# Side-chain swaps in an antibody Fv against calcium binding protein 39

The target is calcium binding protein 39.

Target sequence: MNPVEEFNDQTDNLVNVQLLLGELLLDRHNFTIMTKYISKPENLKLMMNLLRDKSRNIQFEAFHVFKVFVANPNKTQPVLDILLKNQSKLIEFLSKFQNDRTEDEQFNDEKTYLVKQIRDLKRPAQQDA

Starting Fv, numbered sequentially along each chain: VH: QVQLVQSGAEMKKPGASVKVSCKASGYTKRSLSMHWVRQAPGQGLEWMGWISPRRDITNYAQKFQDWVTMTRDTSINTAYMELRLRSDDTAVYYCARDRIFFIIYLLDDWGQGTLVTVSS VL: DIQMTQSPSFLSASVGDRVTITCRASQGIFKYLAWYQQKPGKAPKLLIYAADTLQRGVPSRFGGSGSGTEFTLTISSLQPEDFATYYCQQNLYIDYTFGPGTKVEIK

All structures and binding outcomes here are computational predictions, and none comes from an experiment.

## 1. VH position 102

The first round swaps VH phenylalanine 102 to valine, and the result is a gain in predicted binding over the starting design. The phenylalanine, in CDR-H3, packs against target Lys67, Ala71, Tyr113 and Leu114. Valine gives up Ala71 and Leu114, adds packing against target Glu110 and keeps the backbone hydrogen bond to that residue. A compact side chain may fit between these helical residues more comfortably than a ring. The variant becomes the parent, the design on which the next swaps are made.

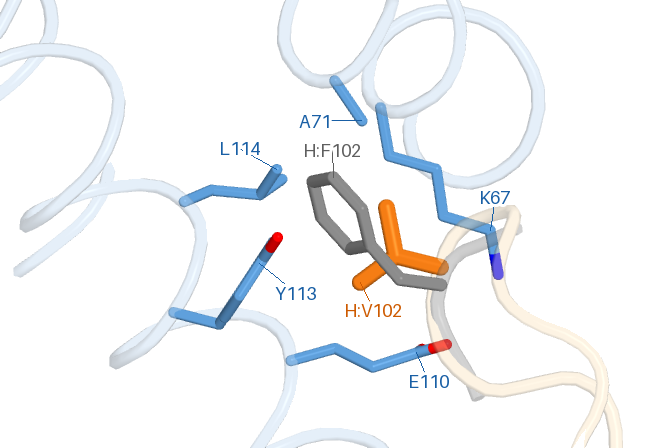
VH phenylalanine 102 (gray) to valine (orange), with target Lys67, Ala71, Glu110, Tyr113 and Leu114 in blue. Only one of the repeated predictions is pictured each time, with dashes for its possible hydrogen bonds; the text follows the consensus of the predictions, so the two can differ.

## 2. VH positions 52 and 105

Next come VH serine 52 to alanine and VH tyrosine 105 to arginine, which together help predicted binding. In CDR-H2, alanine loses the serine's marginal contact with target His29. In CDR-H3, the tyrosine hydrogen-bonds to the backbone of target Leu26 and lies against Arg28, whereas arginine packs against Leu26.

The binder also repositions. VH Ile103 reaches target Leu25, and VL Tyr32 hydrogen-bonds to the backbone of target Ala71. VH Trp50 and Ile57 leave target His29, and VH Arg55 loses its salt bridge with target Asp27. The benefit may come from the new pose and cannot be assigned to either swap alone. Both are carried forward.

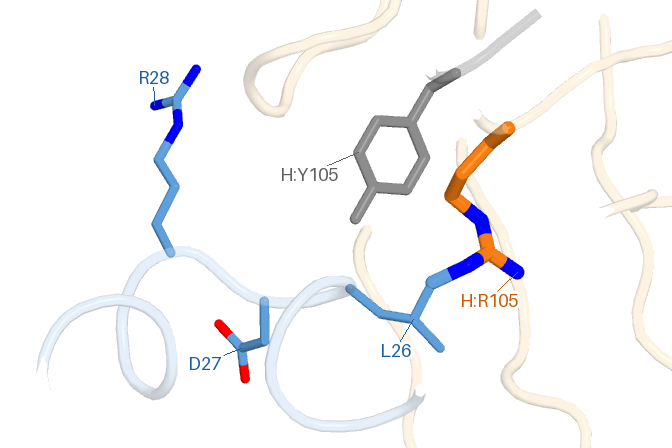
VH tyrosine 105 to arginine, with target Leu26, Asp27 and Arg28.

## 3. VL position 56

With VL arginine 56 changed to glycine, the binder is predicted to be impaired relative to the parent. This CDR-L2 arginine packs against target Glu105 and forms salt bridges with both Glu105 and Asp109. Glycine has no side chain to replace them. VL Ala50 also loses target Tyr113, while VL Asp95 gains a salt bridge with target Arg28. Losing a positive charge beside an acidic patch is the likely cost, and the parent is retained.

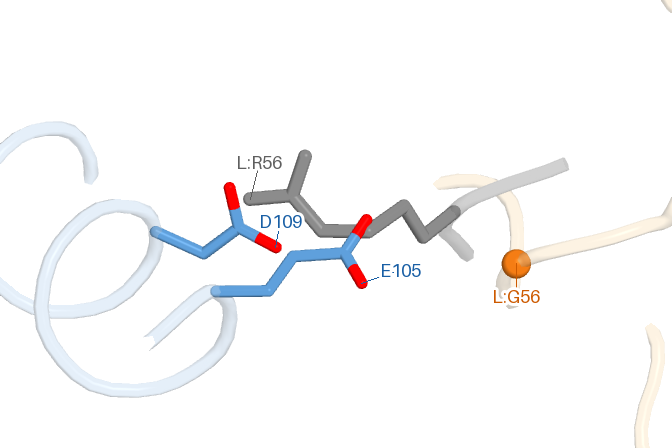
VL arginine 56 to glycine, with target Glu105 and Asp109.

## 4. VH position 102 and VL position 30

The variant combining VH valine 102 to arginine with VL phenylalanine 30 to valine is predicted to bind far less tightly than the parent. In the parent, VH Val102 sits against target Lys67, Glu110 and Tyr113, and VL Phe30 in CDR-L1 rests on target Pro73. The variant has no reliable pose, so its contacts are unknown. A long, charged arginine may crowd a site that suits valine, but the two effects cannot be separated. Neither swap is kept.

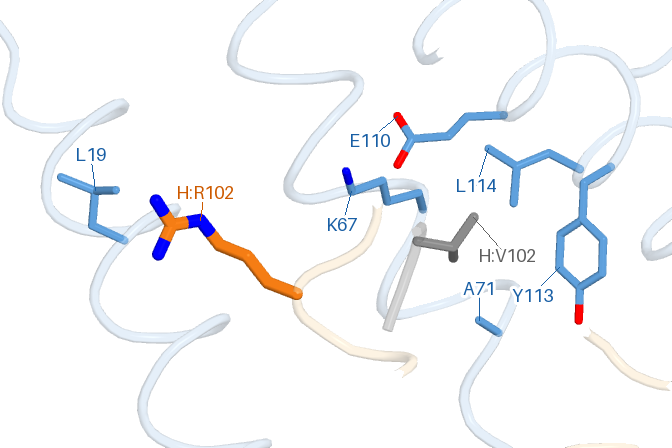
VH valine 102 to arginine, overlaid on the parent's pose, with target Lys67, Ala71, Glu110, Tyr113 and Leu114.

## 5. VH position 104 and VL position 30

Swapping VH isoleucine 104 to methionine and VL phenylalanine 30 to histidine appears to improve predicted binding. The CDR-H3 isoleucine only grazes target Tyr113, whereas methionine packs against it, plausibly because its longer, flexible side chain can reach the ring. Histidine keeps the phenylalanine's contact with target Pro73. The visible change is at VH 104, although neither swap is tested alone. The pair enters the parent.

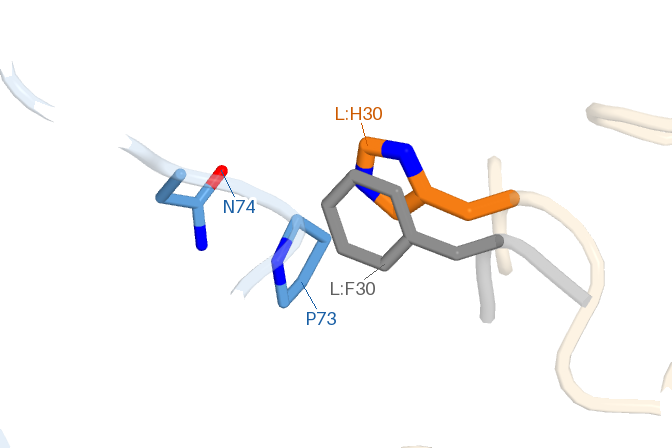
VL phenylalanine 30 to histidine, with target Pro73 and Asn74.

## 6. VH position 100 and VL positions 30 and 93

For VH isoleucine 100 to leucine, VL histidine 30 to leucine and VL tyrosine 93 to leucine, predicted affinity goes up. VH Leu100 keeps the backbone hydrogen bond to target Gln106 and adds packing against target Leu21. VL Leu30 stays on target Pro73. In CDR-L3, VL Leu93 packs against target Phe31 and Pro73, where the tyrosine has no stable contact.

Elsewhere, VH Arg105 gains a hydrogen bond to the backbone of target Gly22. VL Leu92 meets target Pro73 as VL Tyr32 leaves it, and VL Ile94 reaches target Phe31. Better coverage of nonpolar surface probably explains the gain, which belongs to the swaps as a group. All three are carried forward.

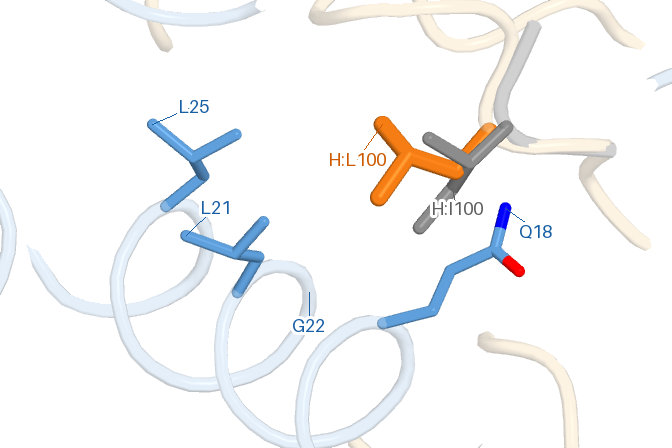
VH isoleucine 100 to leucine, with the earlier binder overlaid on the new pose, beside target Gln18, Leu21, Gly22 and Leu25.

## 7. VH position 105 and VL position 49

This round examines VH arginine 105 to serine with VL tyrosine 49 to leucine, and the result is a large loss in predicted binding. Serine hydrogen-bonds to target Arg28 in place of the arginine's contacts with target Gly22 and Leu26. At VL framework position 49, leucine loses a glancing contact with target Asp109. The pose moves, parting VL Leu93 from target Pro73 and VL Ile94 from target Phe31. Serine is probably too short to stand in for arginine, though either swap may contribute. Both are discarded.

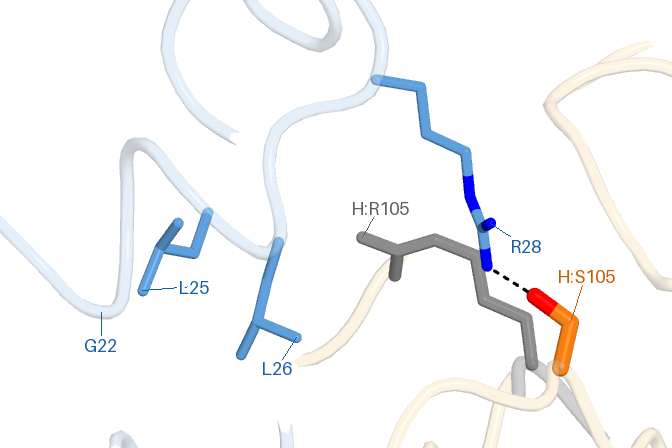
VH arginine 105 to serine, with target Gly22, Leu25, Leu26 and Arg28.

## 8. VH position 105

Here the only swap is VH arginine 105 to leucine, and it hurts predicted binding severely. Leucine cannot donate a side-chain hydrogen bond to target Gly22, and it leaves Leu26 to make only faint contact with Arg28. As the binder shifts, VH Ile103 loses target Leu25, and VL Ile94 and Asp95 lose target Arg28. Arginine's reach and hydrogen-bonding tip therefore seem to help hold the wider interface in place. The parent stands.

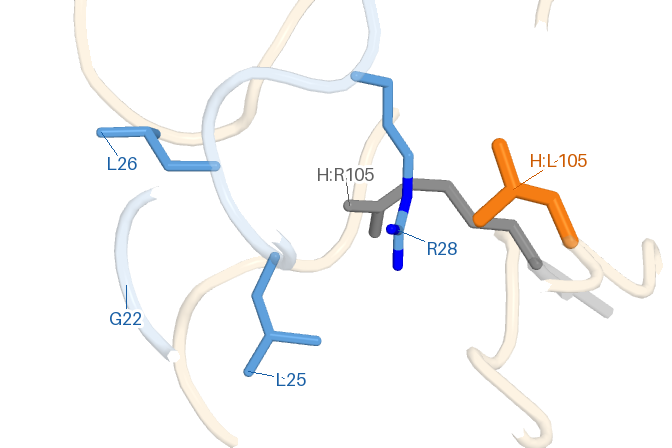
VH arginine 105 to leucine, with target Gly22, Leu25, Leu26 and Arg28.

## 9. VH position 101

Carrying VH phenylalanine 101 to leucine, the binder is greatly impaired in predicted binding. The CDR-H3 ring spans target Gln106, Asp109, Glu110 and Tyr113, while leucine retains only Glu110 and Tyr113. In the altered pose VH Val102 gains target Ala71, but VH Arg99 loses its hydrogen bond to target Gln106, VL Arg56 its salt bridge with target Asp109, and VL Leu92 its packing on target Pro73. The broad, flat ring apparently seats the loop on this helix in a way that leucine cannot. Phenylalanine stays.

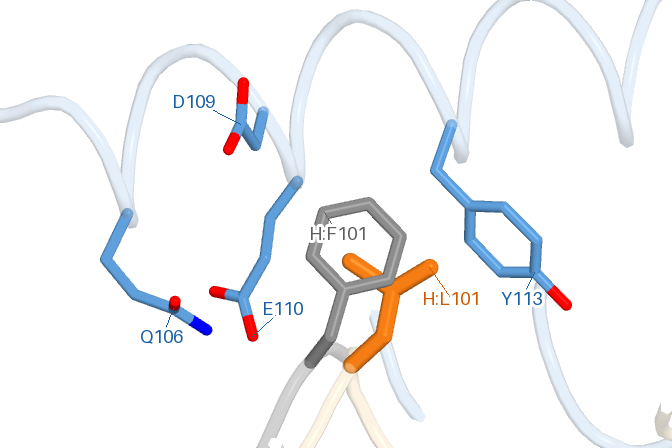
VH phenylalanine 101 to leucine, with target Gln106, Asp109, Glu110 and Tyr113.

## 10. VL position 32

The VL tyrosine 32 to histidine variant is predicted to bind about as tightly as the parent. The CDR-L1 tyrosine hydrogen-bonds to the backbone of target Ala71, which the shorter histidine merely brushes. That bond thus seems to contribute little on balance. The parent keeps tyrosine.

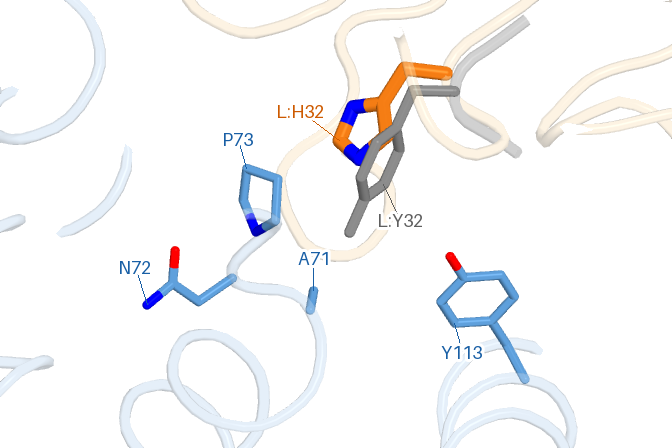
VL tyrosine 32 to histidine, with target Ala71, Asn72, Pro73 and Tyr113.

## 11. VH positions 31 and 55

Changing VH serine 31 to valine and VH arginine 55 to asparagine appears to impair predicted binding. In CDR-H1, valine loses the serine's light touch on target Leu19. In CDR-H2, the arginine forms a salt bridge with target Glu23, whereas neutral asparagine makes no lasting contact. VL Tyr32 regains target Pro73, and VL Ile94 loses target Phe31. The missing salt bridge is a plausible cause, although it is not isolated. Neither swap is adopted.

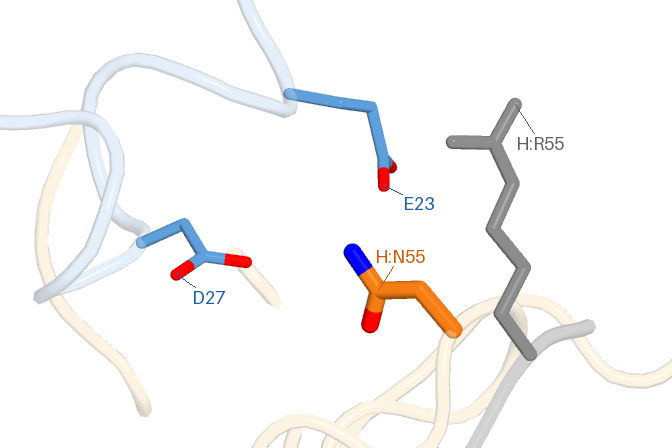
VH arginine 55 to asparagine, with target Glu23 and Asp27.

## 12. VH positions 99 and 101 and VL position 49

With VH arginine 99 to glutamine, VH phenylalanine 101 to asparagine and VL tyrosine 49 to lysine, predicted affinity falls sharply. No dependable pose emerges. In the parent, VH Arg99 packs against and hydrogen-bonds to target Gln106, VH Phe101 covers the same helix, and VL Tyr49 skims target Asp109. Losing the ring is a reasonable suspect given round 9, but all three swaps disturb this one region. The parent is unchanged.

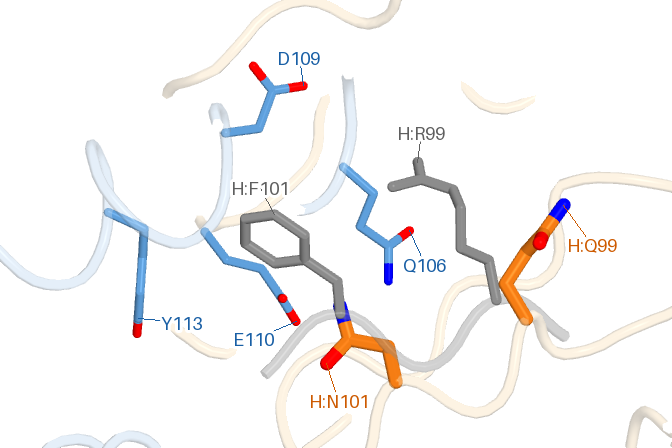
VH phenylalanine 101 to asparagine and VH arginine 99 to glutamine, overlaid on the parent's pose, with target Gln106, Asp109, Glu110 and Tyr113.

## 13. VL position 49

VL tyrosine 49 to asparagine is examined alone, and the result is a loss in predicted binding. Only the weak contact with target Asp109 disappears, while VH Leu100 gains a backbone hydrogen bond to target Gln18 and VL Tyr32 gains packing on target Pro73. These contacts do not explain the outcome. The framework ring may instead support neighboring loops, and it is retained.

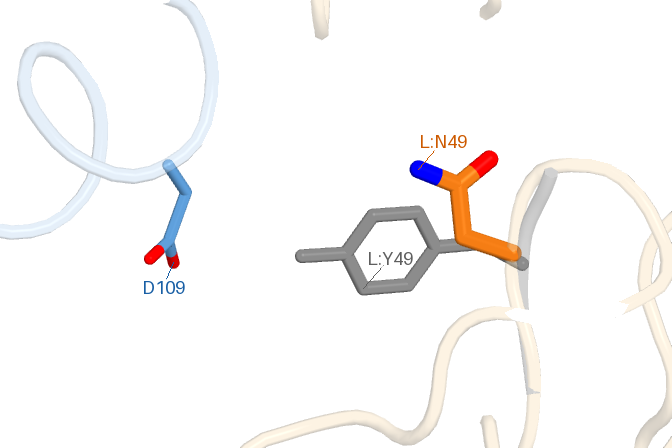
VL tyrosine 49 to asparagine, with target Asp109.

## 14. VH positions 101, 103 and 105

This round combines VH phenylalanine 101 to tyrosine, VH isoleucine 103 to valine and VH arginine 105 to histidine, which badly hurts predicted binding. The variant cannot be placed with confidence. Tyrosine adds a hydroxyl to the ring that covers the target's Gln106 to Tyr113 stretch. Valine shortens a side chain that packs against target Leu25, Val68 and Ala71, and histidine lacks the reach of the arginine that bonds to target Gly22. Any of these could contribute, and none is kept.

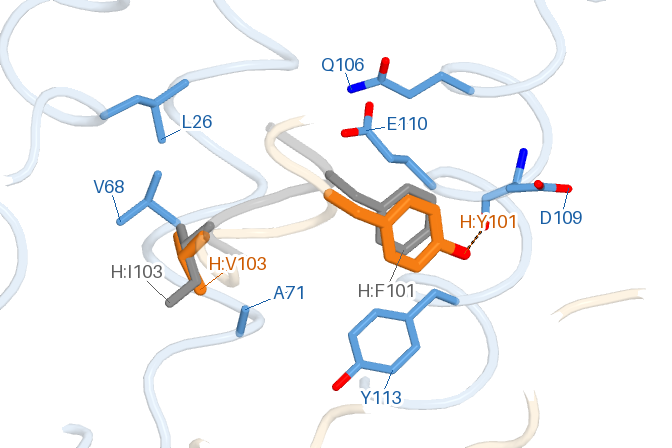
VH isoleucine 103 to valine and VH phenylalanine 101 to tyrosine, with target Leu26, Val68, Ala71, Gln106, Asp109, Glu110 and Tyr113.

## The best design and what the target favors

The best design is the parent from round 6, which has a confidently modelled interface and is predicted to bind far better than the start. Its changes are Ala52, Leu100, Val102, Met104 and Arg105 in VH, and Leu30 and Leu93 in VL.

Final Fv: VH: QVQLVQSGAEMKKPGASVKVSCKASGYTKRSLSMHWVRQAPGQGLEWMGWIAPRRDITNYAQKFQDWVTMTRDTSINTAYMELRLRSDDTAVYYCARDRLFVIMRLLDDWGQGTLVTVSS VL: DIQMTQSPSFLSASVGDRVTITCRASQGILKYLAWYQQKPGKAPKLLIYAADTLQRGVPSRFGGSGSGTEFTLTISSLQPEDFATYYCQQNLLIDYTFGPGTKVEIK

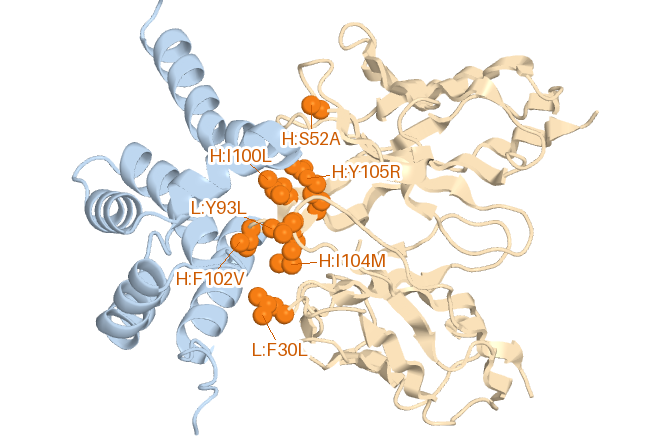
The final complex, with the target in pale blue, the binder in pale orange and side chains that differ from the start as orange spheres.

The predictions favor an interface carried by CDR-H3. Single swaps support phenylalanine at VH 101 across the target helix bearing Gln106 and Tyr113, compact valine at VH 102, and arginine at VH 105 reaching target Gly22 and Leu26. On less direct evidence, aliphatic side chains suit VH 100 and 103 against target Leu21, Leu25 and Val68, and methionine suits VH 104 against target Tyr113.

Around this core, the models favor nonpolar VL residues at 30 and 92 to 94 over target Pro73 and Phe31. They also favor positive charge facing acidic patches, with VL Arg56 at target Glu105 and Asp109 and, less certainly, VH Arg55 at target Glu23. VL 32 tolerates histidine. The predictions argue against shrinking VH Phe101, shortening VH Arg105, removing those salt bridges, or replacing VL Tyr49 just because it makes little direct contact.